User: The target is an ester cyclase from Hymenobacter.

Target sequence: MSTQTEENKAIIRRFNHEGITQGNVATLNELLAPDFVNRTAPAGMDAGPGGMHYFFLHILQPAFTNLQVDILDQVAEGDKVTTRKAIKGLHTGELLGLAPTHRPVTIDVIDIYRLREGRLIEHWGLTTLTDVMNQLTAN

Starting nanobody: QVQLVESGGGLVQPRGSLRLSCAASGFSISKLPMSWYRQAPGKEREMVSTIGIDPSNTNYSDSVKGRFTISRDNAKNTVYLHMNSLKPEDTAVYYCNAAFFFGGPWGQGTQVTVSS

Computed backbone of the complex, before any changes:
């Protein structure tokens, strides 16, 4: 395992902690390259850095209290890091148009980031967010 | 209950026009991107058009560009698809979708049939 892959894993852990859990705008600006592309961005969302800012700061952060990201596994090869993680919180604010349910939520995520010179340039992700939305709207 | 209900389909002559509506209930569309999809018999569901949270941020598939216009009215919690210059290949069931609702629920859709 190269020093580069270990450095890349650490960058992704920092991105998740500071960028997602803490909603740190400076970290998002630092780590997302200007030419960053989310290849799995939902239709109609900005696939660039702005879409990631919007999702983390304006969708996730306002919807949850005690927002946490648990990194469960990481595998790295070349310029890519795959992360298996769980985004957790209490659903206390509006989430994608859904009123708060006050239920604990876990969103499971597996994603791949490609890095260049310590910055994120590409993303692919699969999440259980849709399943969570369906569960929250049941009953 | 979270629901999207499509309406406004029908039988129309070639080069005709239709306006489809997608009414949302149980949640607000105001902070969500919205999309129209269509599915013809025996074919995969395909994206037709998207509209961002900013109503001026629109995209269209090549097959409908210049002929279809997507719009939104957040006060009515509704998305529209204005279809002009309709062709027989536009015949399909049309569905709307909100971002992040990939696994469901899909409504019944609204049938558009273009015939001579």
């Amino acid at each position: 395992m190269s020093t580069q892959t270990e450095e890349n894993k650490a960058i992704i852990r920092r991105f998740n902690h500071e960028g997602i859990t803490q909603g740190n705008v400076a970290t998002l600006n630092e780590l997302l390259a200007p030419d960053f592309v989310n290849r799995t961005a939902p239709a109609g969302m900005d696939a660039g850095p702005g879409g990631m800012h919007y999702f983390f700061l304006h969708i996730l952060q306002p919807a949850f209290t005690n927002l946490q990201v648990d990194i469960l596994d990481q595998v790295a090869e070349g310029d890519k890091v795959t992360t298996r993680k769980a985004i957790k919180g209490l659903h206390t604010g509006e989430l994608l148009g859904l009123a708060p349910t006050h239920r604990p939520v876990t969103i499971d995520v597996i994603d791949i980031y490609r890095l260049r010179e310590g910055r994120l340039i590409e993303h692919w992700g699969l999440t259980t967010l849709t399943d969570v939305m369906n569960q929250l709207t049941a009953n | 209950q979270v629901q999207l209900v499509e309406s406004g389909g029908g039988l129309v002559q070639p080069r005709g026009s239709l306006r489809l509506s997608c009414a949302a209930s149980g949640f607000s569309i105001s902070k969500l991107p919205m999309s129209w999809y269509r599915q013809a018999p025996g074919k995969e569901r395909e994206m037709v058009s998207t509209i961002g949270i900013d109503p001026s941020n629109t995209n269209y598939s090549d097959s409908v560009k210049g002929r279809f216009t997507i719009s939104r009215d957040n006060a009515k919690n509704t998305v529209y698809l204005h279809m002009n210059s309709l062709k027989p290949e536009d015949t399909a069931v049309y569905y709307c979708n909100a971002a992040f609702f990939f696994g469901g629920p899909w409504g019944q859709g609204t049938q558009v049939t273009v015939s001579s």

Reply: All structures and effects described here are computed predictions, unconfirmed by experiment.

User: Numbering each chain sequentially, what do F27Y, S28Y and G103A do to the nanobody?

Reply: Together they weaken the modelled interaction. Originally, CDR1's F27 rests on target G97, S28 hydrogen-bonds to it backbone to backbone, and CDR3's G103 grazes target T130 and N134. The mutant cannot be placed reliably, and no single substitution can be blamed.

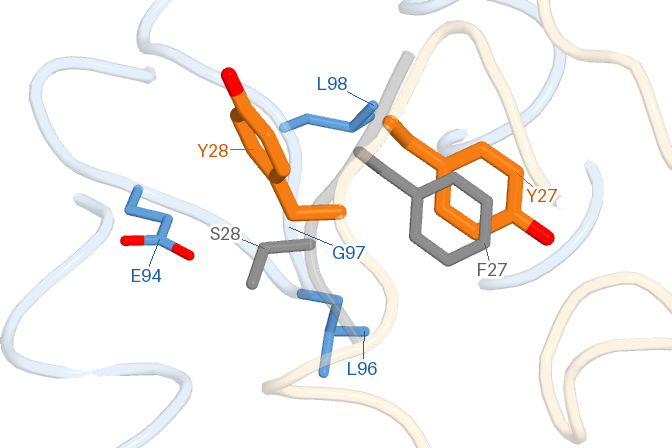
F27Y and S28Y near target E94, L96 and G97, with old side chains gray, new ones orange and target residues blue. Dashes in these pictures mark polar contacts in a single prediction; the text goes by what most predictions agree on, which may be fewer bonds.

User: What about G104R in CDR3?

Reply: It is predicted to be harmless but no help. Glycine skims target T130 and N134, and arginine only brushes N134. The starting design remains the baseline.

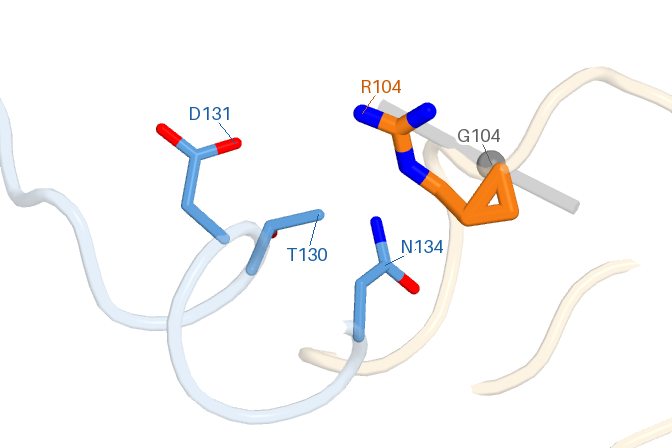
G104R beside target T130, D131 and N134.

User: And T50I in CDR2?

Reply: The modelled interaction gets weaker. Threonine sits against target A43. The larger isoleucine may crowd that spot, though its pose is too uncertain to tell.

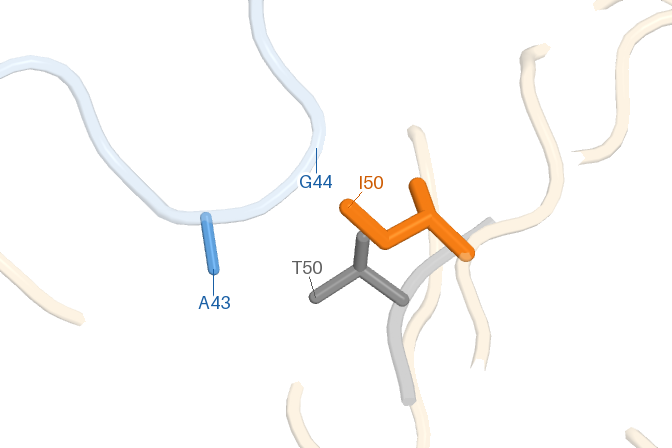
T50I near target A43 and G44.

User: How does K31L in CDR1 fare?

Reply: Predicted binding is about unchanged, so the baseline stays. Leucine cannot keep lysine's salt bridge to target E94, which suggests the charge is dispensable, although the mutant has no dependable pose.

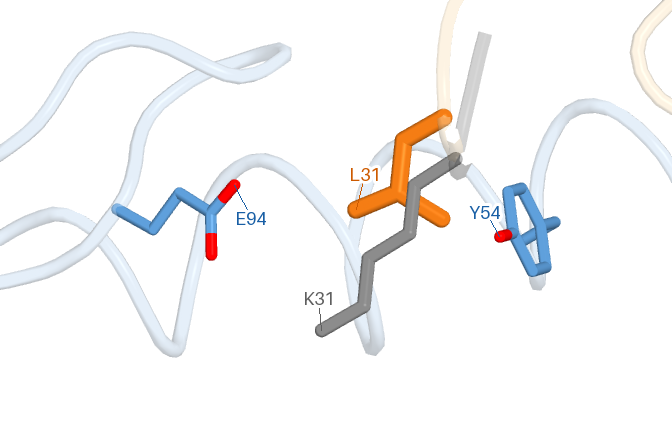
K31L with target Y54 and E94.

User: Suppose K31R, G52F and F101L come together?

Reply: That combination is predicted to be harmful. In the baseline, K31 pairs with target E94, G52 grazes target G44, and F101 leans on target M133. The mutant's placement is uncertain, so contacts cannot explain the loss.

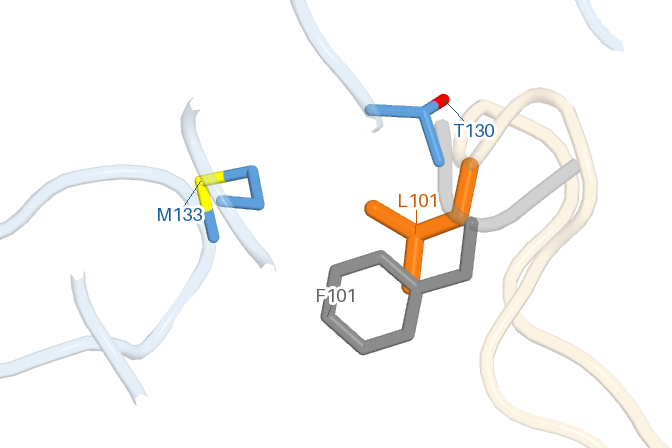
F101L laid onto the baseline pose, near target T130 and M133.

User: What does K31Y do?

Reply: The modelled interaction gets much stronger, and this becomes the baseline. Tyrosine replaces the salt bridge with a hydrogen bond to target E94, packs against target I59, E94, L96 and G97, and makes a backbone hydrogen bond to target Y54. A broad ring with a polar tip probably suits this greasy patch with an acidic edge. Elsewhere, binder F27 and S28 let go of target G97, while binder Q1 bonds to target T137 and binder V2 shifts to target M133 and N134.

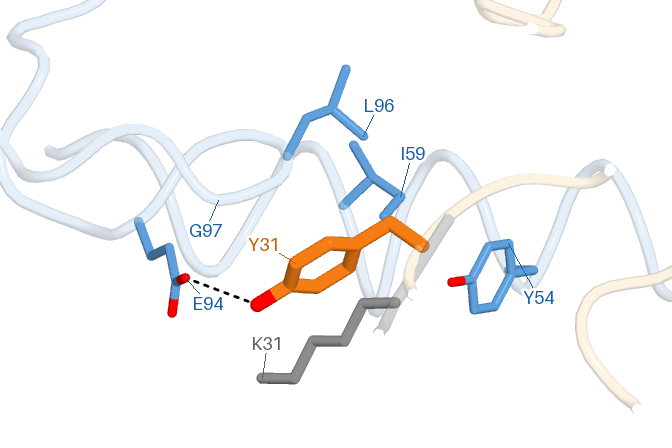
K31Y among target Y54, I59, E94, L96 and G97.

User: And F100L in CDR3?

Reply: It is predicted to be harmful. Phenylalanine lies against target L96, T130 and M133, whereas leucine meets F55 and L129. Binder Y31 also loses target I59, and binder F101 trades target M45 and Y54 for L129. The ring may therefore help seat its neighbours.

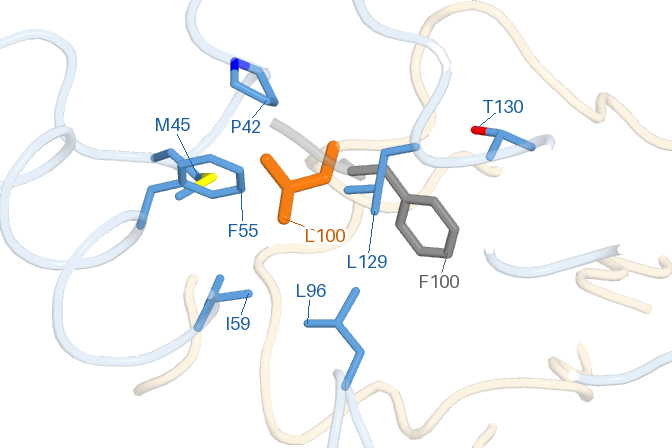
F100L with target F55, L96, L129 and T130.

User: What happens with P33G, T50S and G52Y?

Reply: They greatly strengthen the modelled interaction, and all three enter the baseline. In CDR2, Y52 covers target G44 and M45, where glycine hardly reached G44. CDR1 gives up proline's packing on those same residues, and S50 keeps the contact with target A43. Tyrosine plausibly takes over space that proline vacates, but this mutant cannot divide the credit.

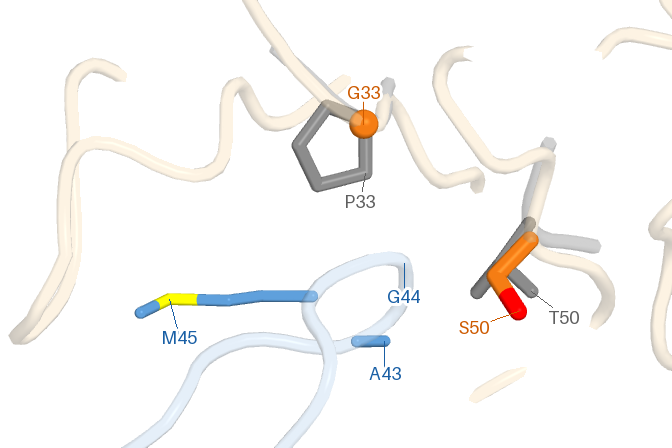
P33G and T50S beside target A43, G44 and M45.

User: Does G26M in CDR1 matter?

Reply: The prediction hardly moves, so G26 stays. Methionine packs against target T137, which glycine only skims, but binder Q1 loses its hydrogen bond there and binder V2 its packing on target N134. These changes may cancel.

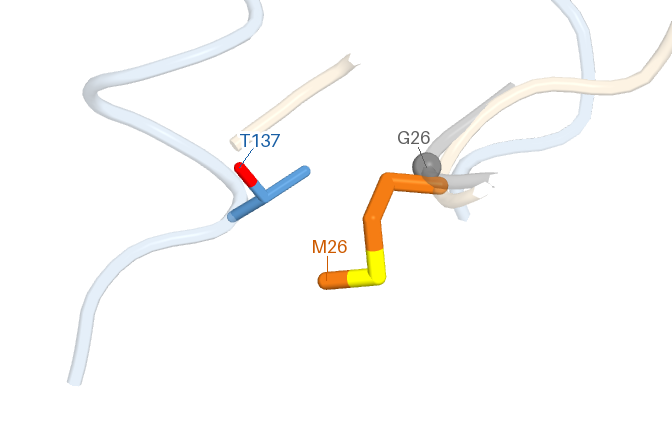
G26M next to target T137.

User: How about I53V in CDR2?

Reply: It is predicted to be harmless, though it is not kept. Isoleucine rests on target Y54 and the shorter valine scarcely reaches it, so that contact seems to contribute little.

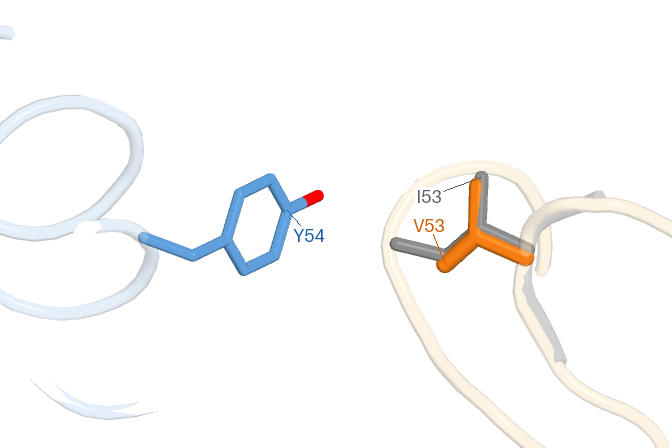
I53V next to target Y54.

User: What if G33P restores the proline?

Reply: The modelled interaction becomes far weaker. G33 only grazes target G44, and the mutant yields no trustworthy pose. Since proline is accommodated alongside the earlier T50 and G52, the trouble probably depends on its neighbours: it may compete with binder Y52 for room, or restrict the backbone shape this arrangement needs.

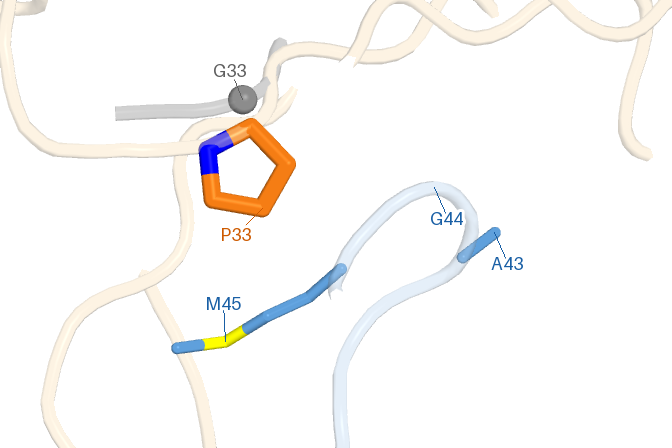
G33P near target A43, G44 and M45.

User: And S50A?

Reply: Predicted binding holds level, and serine stays. Both residues contact target A43, which binder Y37 also meets in the mutant. The hydroxyl appears unnecessary.

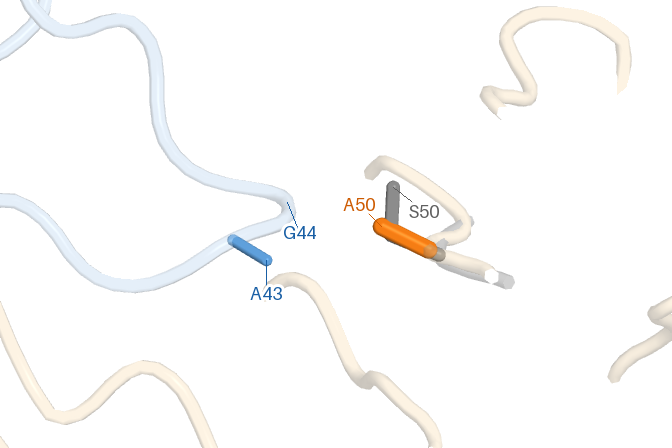
S50A beside target A43 and G44.

User: What comes of N97R in CDR3?

Reply: This substitution is predicted to be helpful and joins the baseline. Asparagine just brushes target P42, while arginine packs against it, and binder A99 gains target M45. No salt bridge appears, so reach is a likelier explanation than charge.

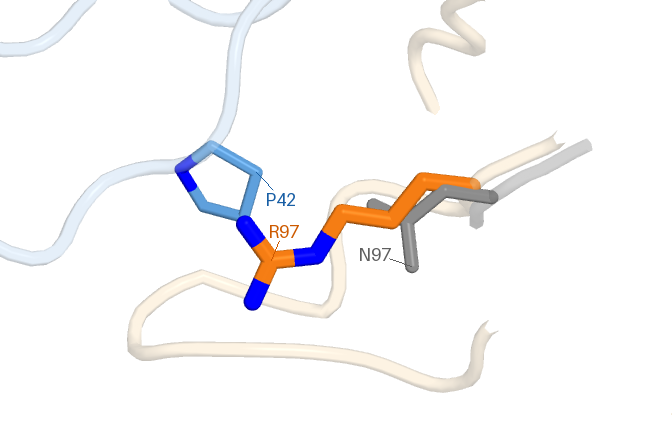
N97R next to target P42.

User: What about combining Y31L, Y52S and F100I?

Reply: The modelled interaction weakens. L31 retains target Y54 and I59 but loses E94, L96 and G97. S52 merely skims target G44, leaving M45, and I100 keeps target L96, L129 and M133 but drops T130. Binder F101 also shifts, and binder F27 gains target M133. Reduced aromatic coverage is a plausible cause, though the three effects cannot be separated.

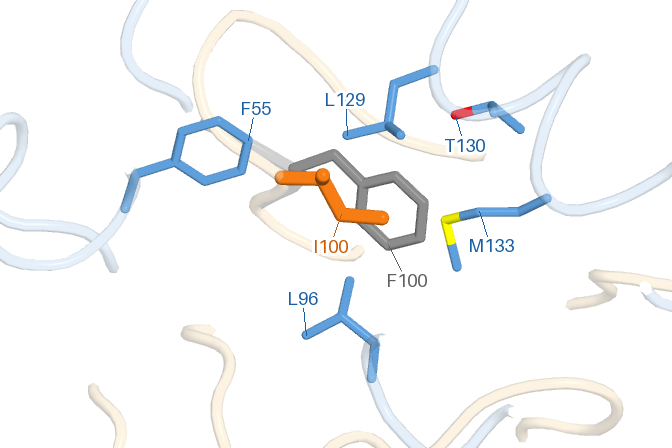
F100I among target F55, L96, L129, T130 and M133.

User: How does F102Y in CDR3 do?

Reply: It is predicted to be neutral, leaving the baseline as it is. Both rings contact target M52, F55, H123 and T127. Tyrosine exchanges target N38 for V109 and G125, apparently an even trade.

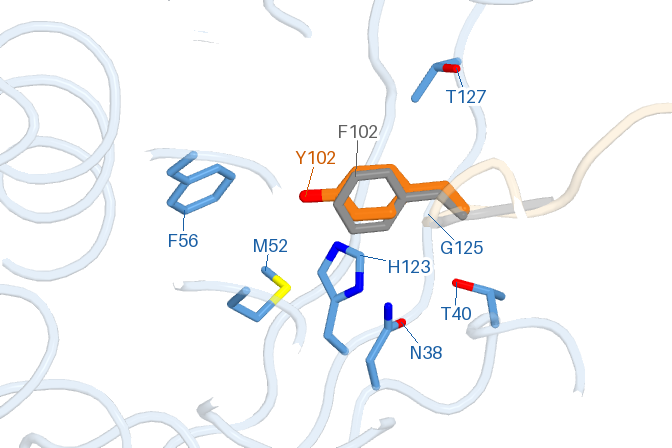
F102Y with target N38, M52, H123, G125 and T127.

User: And F101L by itself?

Reply: The prediction is that it is harmful. Phenylalanine spans target M45, Y54, F55, I59 and L96. Leucine keeps M45, F55 and a backbone hydrogen bond to target N38, and adds target F56, but loses the rest. Binder F100 loses target T130, and binder F102 changes some partners. The smaller side chain seems unable to bridge this hydrophobic surface.

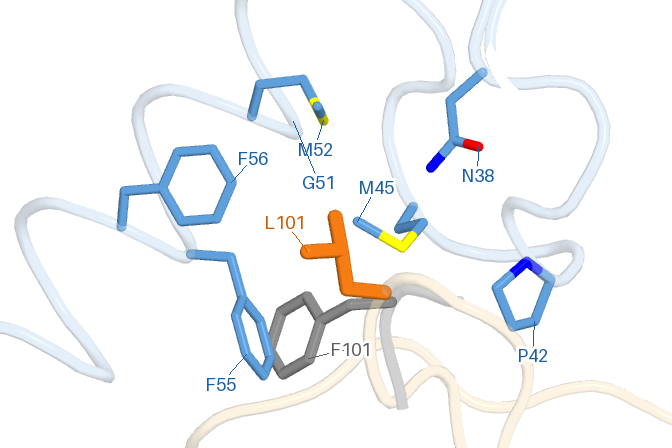
F101L near target N38, M45, F55 and F56.

User: Which design is best overall?

Reply: The one carrying K31Y, P33G, T50S, G52Y and N97R. Its interface is confidently predicted, and its modelled interaction is far stronger than the starting design's.

Its sequence: QVQLVESGGGLVQPRGSLRLSCAASGFSISYLGMSWYRQAPGKEREMVSSIYIDPSNTNYSDSVKGRFTISRDNAKNTVYLHMNSLKPEDTAVYYCRAAFFFGGPWGQGTQVTVSS

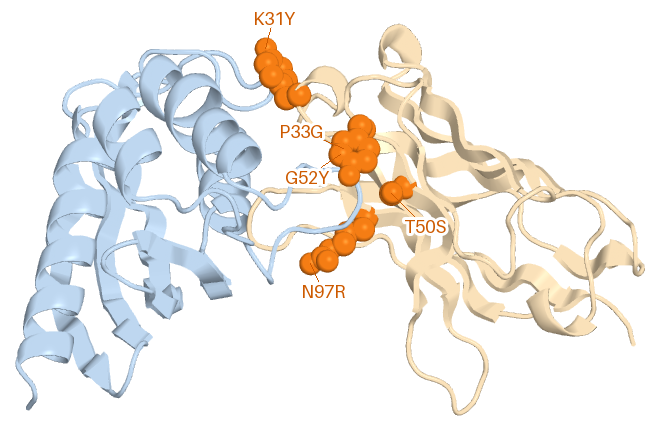
The whole final complex, with the target pale blue, the binder pale orange and side chains that differ from the start as orange spheres.

User: What does this target want from a binder?

Reply: The predictions favor aromatic coverage of its hydrophobic surface. In CDR3, F100 lies on target L96 and the helix bearing L129 and M133, F101 spans target M45 and the region around Y54, and F102 reaches target H123 and T127. Leucine is a poorer choice at binder positions 100 and 101, while tyrosine is tolerated at 102. At binder position 31, tyrosine is favored over lysine or leucine, probably because it combines packing with a hydrogen bond to target E94.

Along the target's loop from P42 to M45, the predictions favor a long arginine at binder position 97, and Y52 together with G33 and a small residue, serine or alanine, at 50. They argue against isoleucine at 50, at least in the starting design, and strongly against proline at 33 once S50 and Y52 are present. The substitutions at binder positions 26, 53 and 104 make little predicted difference.